# Point mutants of a minibinder against an HNH nuclease domain-containing protein

Target, an HNH nuclease domain-containing protein or one domain of it: MAAPGSRRARAARRRTRRVAASGSDLTDAEWQRILDAWRRCAYCGADGLALQRDCVLPISRGGRYTLENVVPACRSCNASKCNAEVTGWMRRRRLDEPSFLRAWVEIGRELRAPIA

Starting minibinder, 92 residues: MSEKQKILMKEFKEILEEYEEEEVDDEEELEKLTERLTKRFYKALKEQFPDSVNEEEARDLLKISLDMLDESGDREQVQKYFLTVLEELEKQ

Structure prediction before any mutation:
């Protein structure tokens, strides 16, 4: 039964329509903070190469250029993930999704450095 | 789970259920639903962690959660992600 509000229909509509209004890239200083926190590809752990800026929630899916949403990714992971939802993609690639999610949450909180 | 975590997880589960049950016909209605759920979510977060989360962060967190739900259909995975967030919030 193909209902208009089904999970798949909503995902398809989300993928085809949403464009975030914010277009500002991270500054080099912000990117350096992200690199210092992760040091390696956030997804596979590869080090030492030209790590690329990757939005975990892609802009096309409603993501924003924020310190929490941008991680370093090796060229291979960045290209293969593209606009995919991160957890599904990591499972298909047999990457360590649980470790990624914990690190991503922890580092995101550190980079936002909220003051109580 | 702490009492704050129990309260927020209950609210989060209800938000996920409402999201999955609502039928939306177009992008505008999906945005209205998502914004309403964001405000509800932010209110609950602010009540338990008043100085730790602003509305922008709540919106981003819910967007991520709903995207996971839409793509996987796995409520347990989404709830586990949110629990990880709650654990980090409590470390403050």
């Amino acid at each position: 039964m193909a209902a208009p509000g089904s999970r798949r229909a909503r995902a398809a509509r989300r993928r085809t329509r949403r464009v975030a209004a914010s277009g500002s890239d991270l500054t080099d200083a912000e990117w350096q903070r992200i690199l210092d926190a992760w040091r390696r590809c956030a997804y596979c752990g590869a080090d030492g190469l030209a790590l690329q800026r990757d939005c975990v929630l892609p802009i096309s899916r409603g993501g924003r250029y924020t310190l929490e949403n941008v991680v370093p990714a090796c060229r291979s992971c960045n290209a293969s993930k593209c606009n995919a939802e991160v957890t599904g993609w990591m499972r298909r690639r047999r990457l360590d999704e649980p470790s990624f999610l914990r690190a991503w949450v922890e580092i995101g909180r550190e980079l936002r450095a909220p003051i109580a | 789970m702490s009492e704050k975590q129990k309260i927020l997880m209950k609210e989060f589960k209800e938000i996920l259920e409402e999201y999955e049950e609502e039928e939306v016909d177009d992008e505008e209605e999906l945005e209205k639903l998502t914004e309403r759920l964001t405000k509800r979510f932010y209110k609950a977060l602010k009540e338990q962690f008043p100085d730790s989360v602003n509305e922008e962060e709540a919106r981003d967190l819910l967007k991520i959660s709903l995207d996971m739900l839409d793509e996987s259909g796995d409520r347990e995975q989404v709830q586990k992600y949110f629990l990880t967030v709650l654990e980090e919030l409590e470390k403050q």

The site was largely helical and rich in arginine. Binder helix 3 ran past target Arg7, Arg10 and Arg14, the loop residues Leu57, Arg61 and Arg64, and Trp104. Binder helix 4 lay against the target helix carrying Arg102 and Val105. All structures and binding outcomes here were computed predictions, and none was measured. Each mutant was compared with the parent sequence, meaning the best design up to that point.

## Helices 3 and 4 and the C-terminus

E71D was predicted to bind more weakly and was dropped. Binder Glu71 had formed salt bridges with target Arg15 and Arg61 and a backbone hydrogen bond to Arg7. Of these bonds, aspartate kept only the Arg61 bridge, and it sat near the like charge of target Glu85. Being one methylene shorter, it probably lacked the reach to use this basic patch fully.

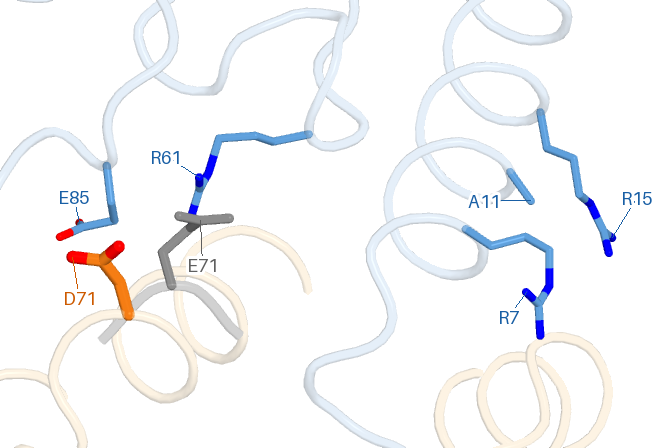
E71D beside target Arg7, Arg15, Arg61 and Glu85, with the old side chain in gray, the new one in orange and target residues in blue. Dashes in these pictures mark polar contacts in a single prediction; some don't hold up in repeat predictions, and the text doesn't count them.

E88P brought a large predicted loss and was rejected. Binder Glu88, in helix 4, had rested against target Val105 and Glu106, whereas the mutant could not be placed reliably on the target. Proline lacks the backbone amide hydrogen that a helix uses, so damage to the helix probably outweighed any relief from repulsion by Glu106.

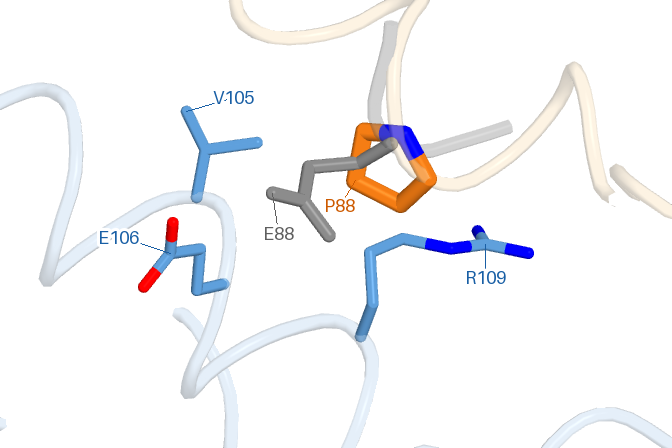
E88P laid onto the parent's pose, near target Val105, Glu106 and Arg109.

With M68A the modelled interaction got stronger, and this mutant became the parent sequence. Binder Met68, in helix 3, had contacted target Glu85 and Thr87, while alanine touched only Thr87. Along the same helix, binder Glu56 and Glu57 now met target Glu68, and binder Lys63 met target Leu57, although a salt bridge to target Arg64 and a hydrogen bond to Arg109 were lost. Removing bulk may have let the helix settle more favorably.

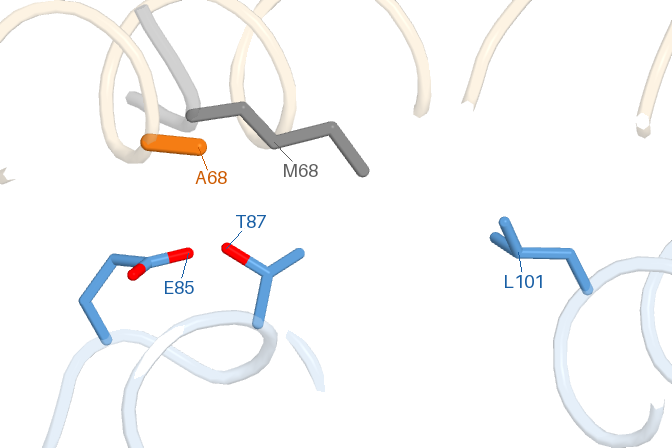
M68A with target Glu85, Thr87 and Leu101.

D70E was predicted to impair binding severely, so the aspartate stayed. Binder Asp70 had fitted against target Arg7 and Ala11, with a backbone hydrogen bond to Arg7 and salt bridges to Arg10 and Arg14. The glutamate mutant had no dependable bound arrangement. Since the charge was unchanged, the result suggested that this arginine cluster was sensitive to side-chain length.

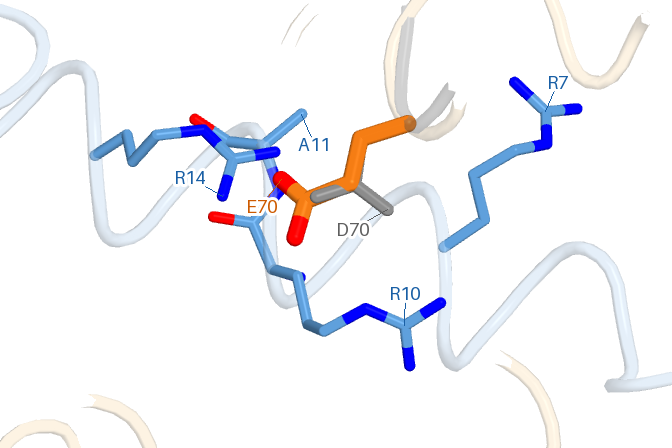
D70E superimposed on the parent's pose, among target Arg7, Arg10, Ala11 and Arg14.

Q92H left predicted binding about the same and was not carried forward. The binder's C-terminal Gln92 had lain against target Arg109 and made a backbone hydrogen bond to it. Histidine kept the packing without the bond, which was perhaps worth little at a chain end.

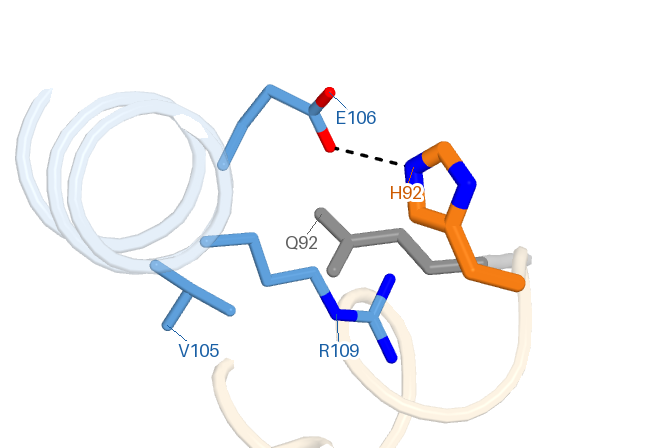
Q92H near target Val105, Glu106 and Arg109.

L69D made the modelled interaction far weaker and was discarded. Binder Leu69 had only grazed target Arg7, yet the mutant gave no trustworthy complex. So slight a contact did not explain the result. Aspartate favors helices less than leucine and is costly to bury, so it may have disturbed the binder's own fold.

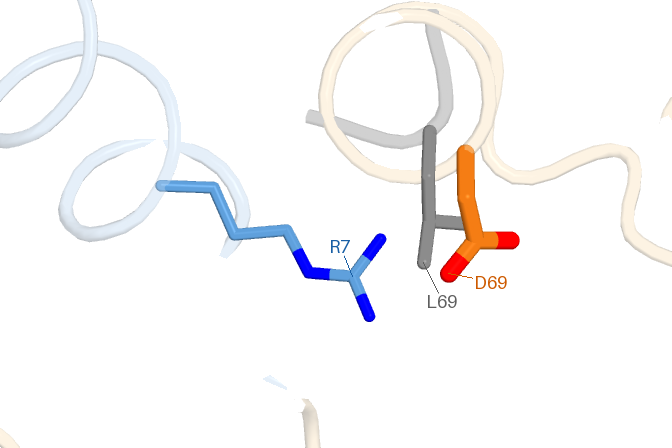
L69D beside target Arg7.

T84I gave a predicted gain and joined M68A in the parent sequence. Both the old and new side chains, on binder helix 4, contacted target Pro98, Leu101 and Arg102. Isoleucine probably suited the proline ring, the leucine and the arginine's hydrocarbon stem better than polar threonine did, and it is also more comfortable in a helix. Among the changes elsewhere, binder Asp67 gained packing against target Arg61, and binder Glu31 lost a salt bridge to target Arg17.

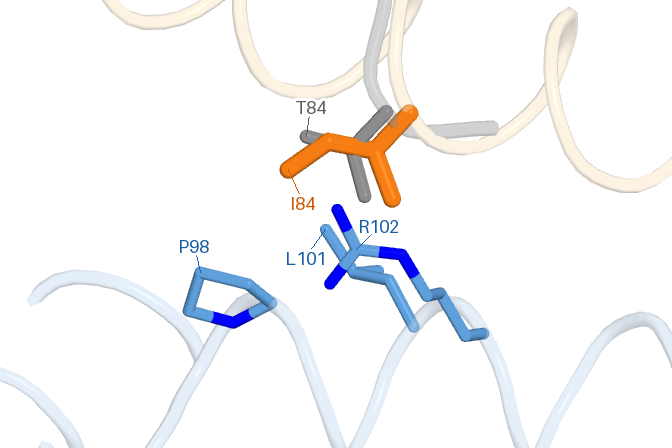
T84I with target Pro98, Leu101 and Arg102.

## Around target Arg61, Glu85 and Leu101

D67N made no appreciable difference to predicted binding, and the parent sequence stood. Binder Asp67 had touched target Leu57, Arg61 and Glu85 and formed a salt bridge with Arg61. Asparagine lay against target Arg14 and Arg61 and hydrogen-bonded to the latter. Losing the charge may have cost little because the position lay near both an acidic and a basic target residue.

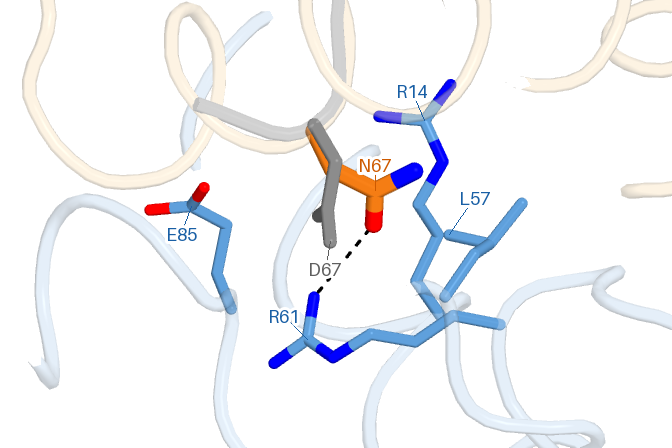
D67N among target Arg14, Leu57, Arg61 and Glu85.

D67A was also predicted to bind about as well as the parent, and was not adopted. Alanine gave up the bridge to target Arg61 and only brushed Leu57 and Glu85. The pose shifted: binder Tyr19 left target Arg10 and Arg14 for Arg8, and binder Gln77 gained a hydrogen bond to target Arg91. Taken with D67N, this suggested that the salt bridge was dispensable, or that other contacts could compensate.

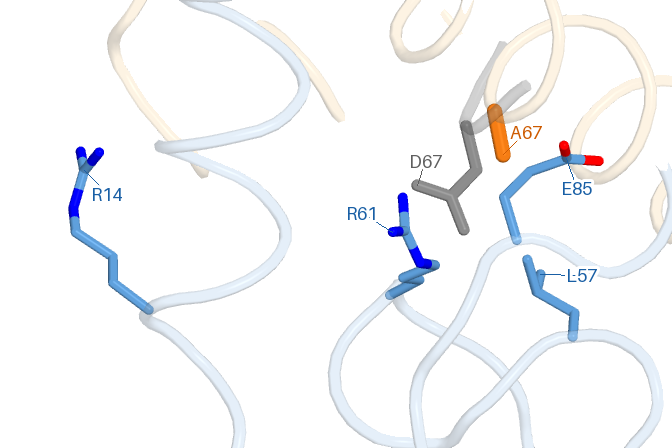
D67A with target Arg14, Leu57, Arg61 and Glu85.

I84E was predicted to bind far more weakly, so isoleucine was retained. Binder Ile84 had covered target Pro98, Leu101 and Arg102, but with glutamate no reliable placement emerged. Although Arg102 offered an opposite charge, the order of isoleucine, then threonine, then glutamate implied that this patch behaved as a hydrophobic surface.

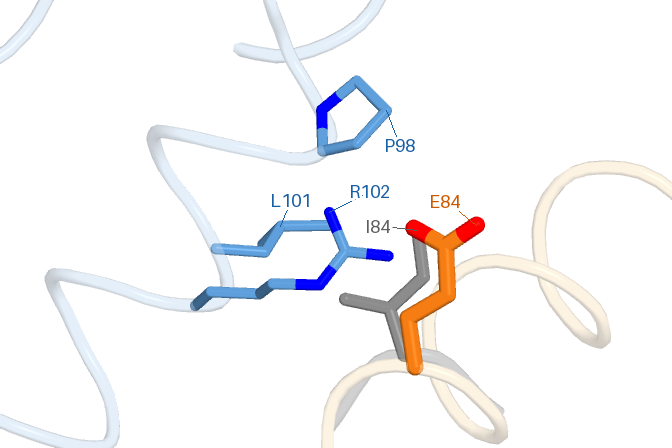
I84E laid onto the parent's pose, facing target Pro98, Leu101 and Arg102.

A68Y weakened the modelled interaction and was set aside. Binder Ala68 had made only light contact with target Glu85 and Thr87. Tyrosine pressed against both, reached target Gly88 and hydrogen-bonded to Arg91, but binder Ile84 lost its contact with target Leu101. With methionine and tyrosine both behind alanine, bulk here appeared to add local contacts at the expense of the wider fit.

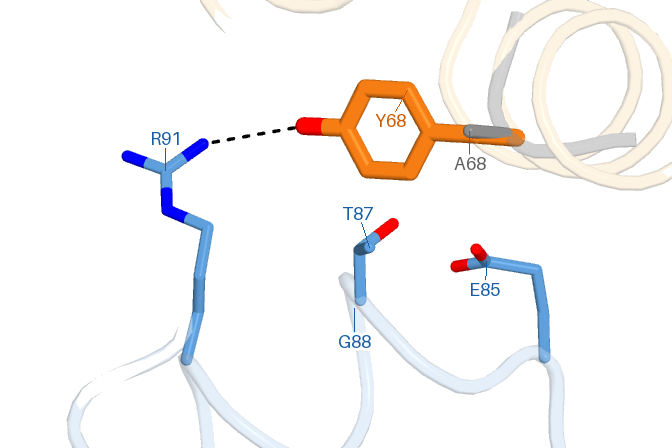
A68Y beside target Glu85, Thr87, Gly88 and Arg91.

## The target's Trp104 region and binder helix 2

D60V produced a large predicted gain and was added to the parent sequence. Binder Asp60, in helix 3, had scarcely reached target Thr66, Glu68 and Asn69. Valine sat against target Asn69 and Trp104, while binder Asn54 gained a hydrogen bond to target Glu68 and packing against Glu68 and Arg112. Binder Ile64 and Asp67 lost contact with target Trp104 and Leu57, respectively. The benefit probably came from replacing a poorly paired charge near an acidic residue with a nonpolar group against the indole ring.

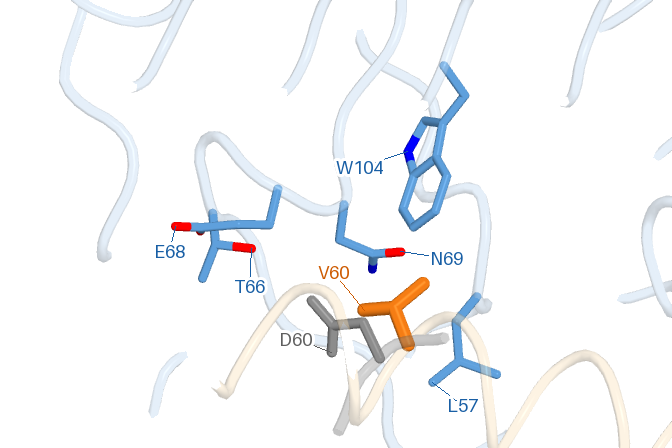
D60V among target Leu57, Thr66, Glu68, Asn69 and Trp104.

With L30I, predicted binding held steady, and the parent was kept. Binder Leu30, in helix 2, had leaned on target Arg10, whereas isoleucine made no consistent contact with the target. That packing seemed to contribute little.

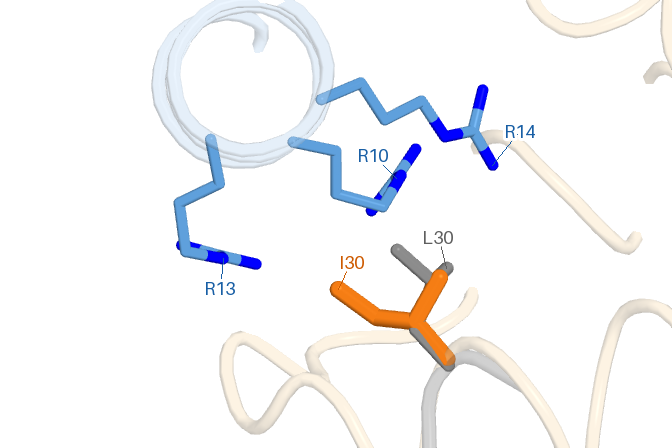
L30I near target Arg10, Arg13 and Arg14.

E57K was predicted neither to improve nor to impair binding noticeably, and was not taken up. Binder Glu57 had contacted target Glu68 and formed a salt bridge with Arg112. Lysine lost the bridge but stayed against Glu68, and it also lay along target Trp104 and hydrogen-bonded to its backbone. Binder Ile64 regained contact with that tryptophan. The charge reversal apparently traded one set of interactions for another of similar value.

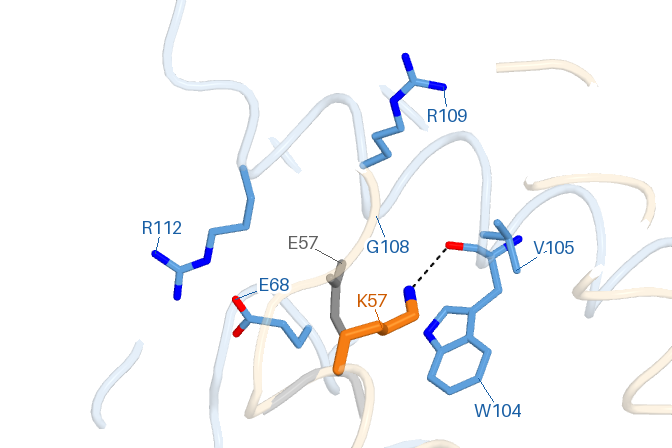
E57K with target Glu68, Trp104 and Arg112.

L30V left the modelled interaction essentially unchanged, so leucine remained. In place of the contact with target Arg10, valine merely skimmed Arg14, and binder Gln77 lost its hydrogen bond to target Arg91. As with isoleucine, the exact shape of this aliphatic side chain seemed unimportant.

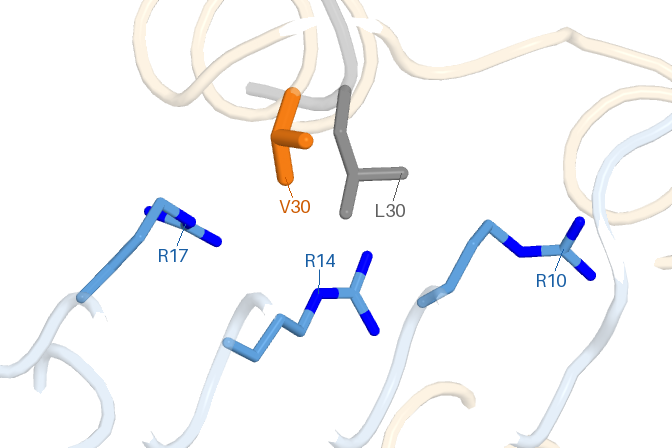
L30V near target Arg10, Arg14 and Arg17.

N54D came out level with the parent in predicted binding and was not kept. Binder Asn54, in the loop before helix 3, had hydrogen-bonded to target Glu68. Aspartate still touched target Glu68 and Arg112, but exchanged that bond for a close approach of like charges. The nearby arginine, or a new hydrogen bond from binder Glu56 to target Thr66, may have offset the penalty.

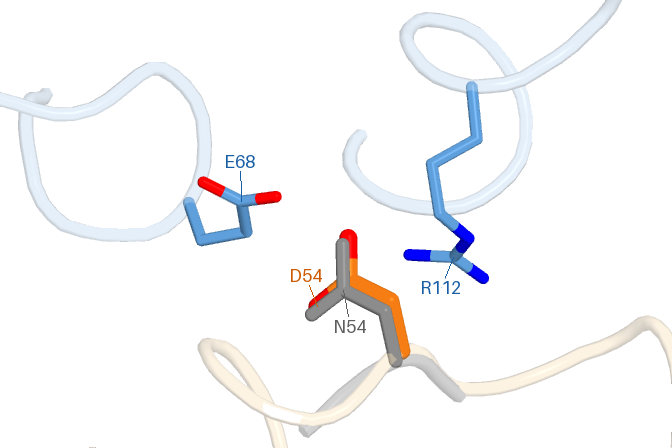
N54D beside target Glu68 and Arg112.

## The interface as a whole

The best design of the series carried D60V, M68A and T84I, and was predicted to bind far more tightly than the starting minibinder.

Final sequence: MSEKQKILMKEFKEILEEYEEEEVDDEEELEKLTERLTKRFYKALKEQFPDSVNEEEARVLLKISLDALDESGDREQVQKYFLIVLEELEKQ

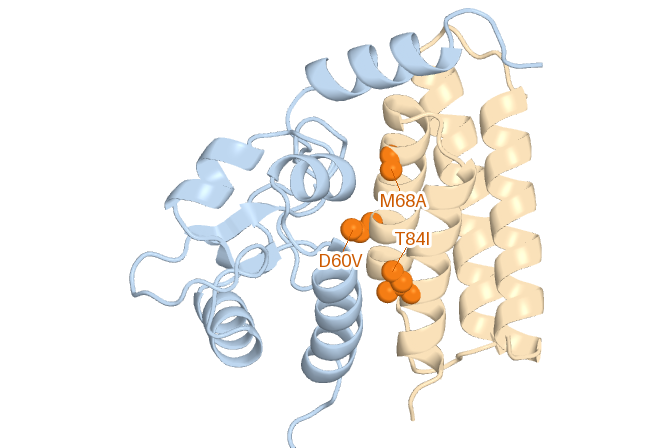
The whole final complex, with the target in pale blue, the binder in pale orange and the side chains changed by D60V, M68A and T84I as orange spheres.

Despite the target's many arginines, the predictions favored nonpolar side chains at key points on binder helices 3 and 4. These were valine at position 60 against target Asn69 and Trp104, isoleucine at 84 against target Pro98 and Arg102, and a small alanine at 68 beside target Glu85. They also favored acids of particular lengths: aspartate at binder position 70 for target Arg10 and Arg14, and glutamate at 71 for target Arg61. Binder positions 30, 54, 57, 67 and 92 tolerated the replacements tried, even when a salt bridge or hydrogen bond was lost.

The predictions disfavored acids at binder positions 60 and 84, bulk at 68, and swapping the acids at 70 or 71 for one of a different length. They also weighed heavily against aspartate at 69 and proline at 88, probably because these compromised the helices that carried the interface.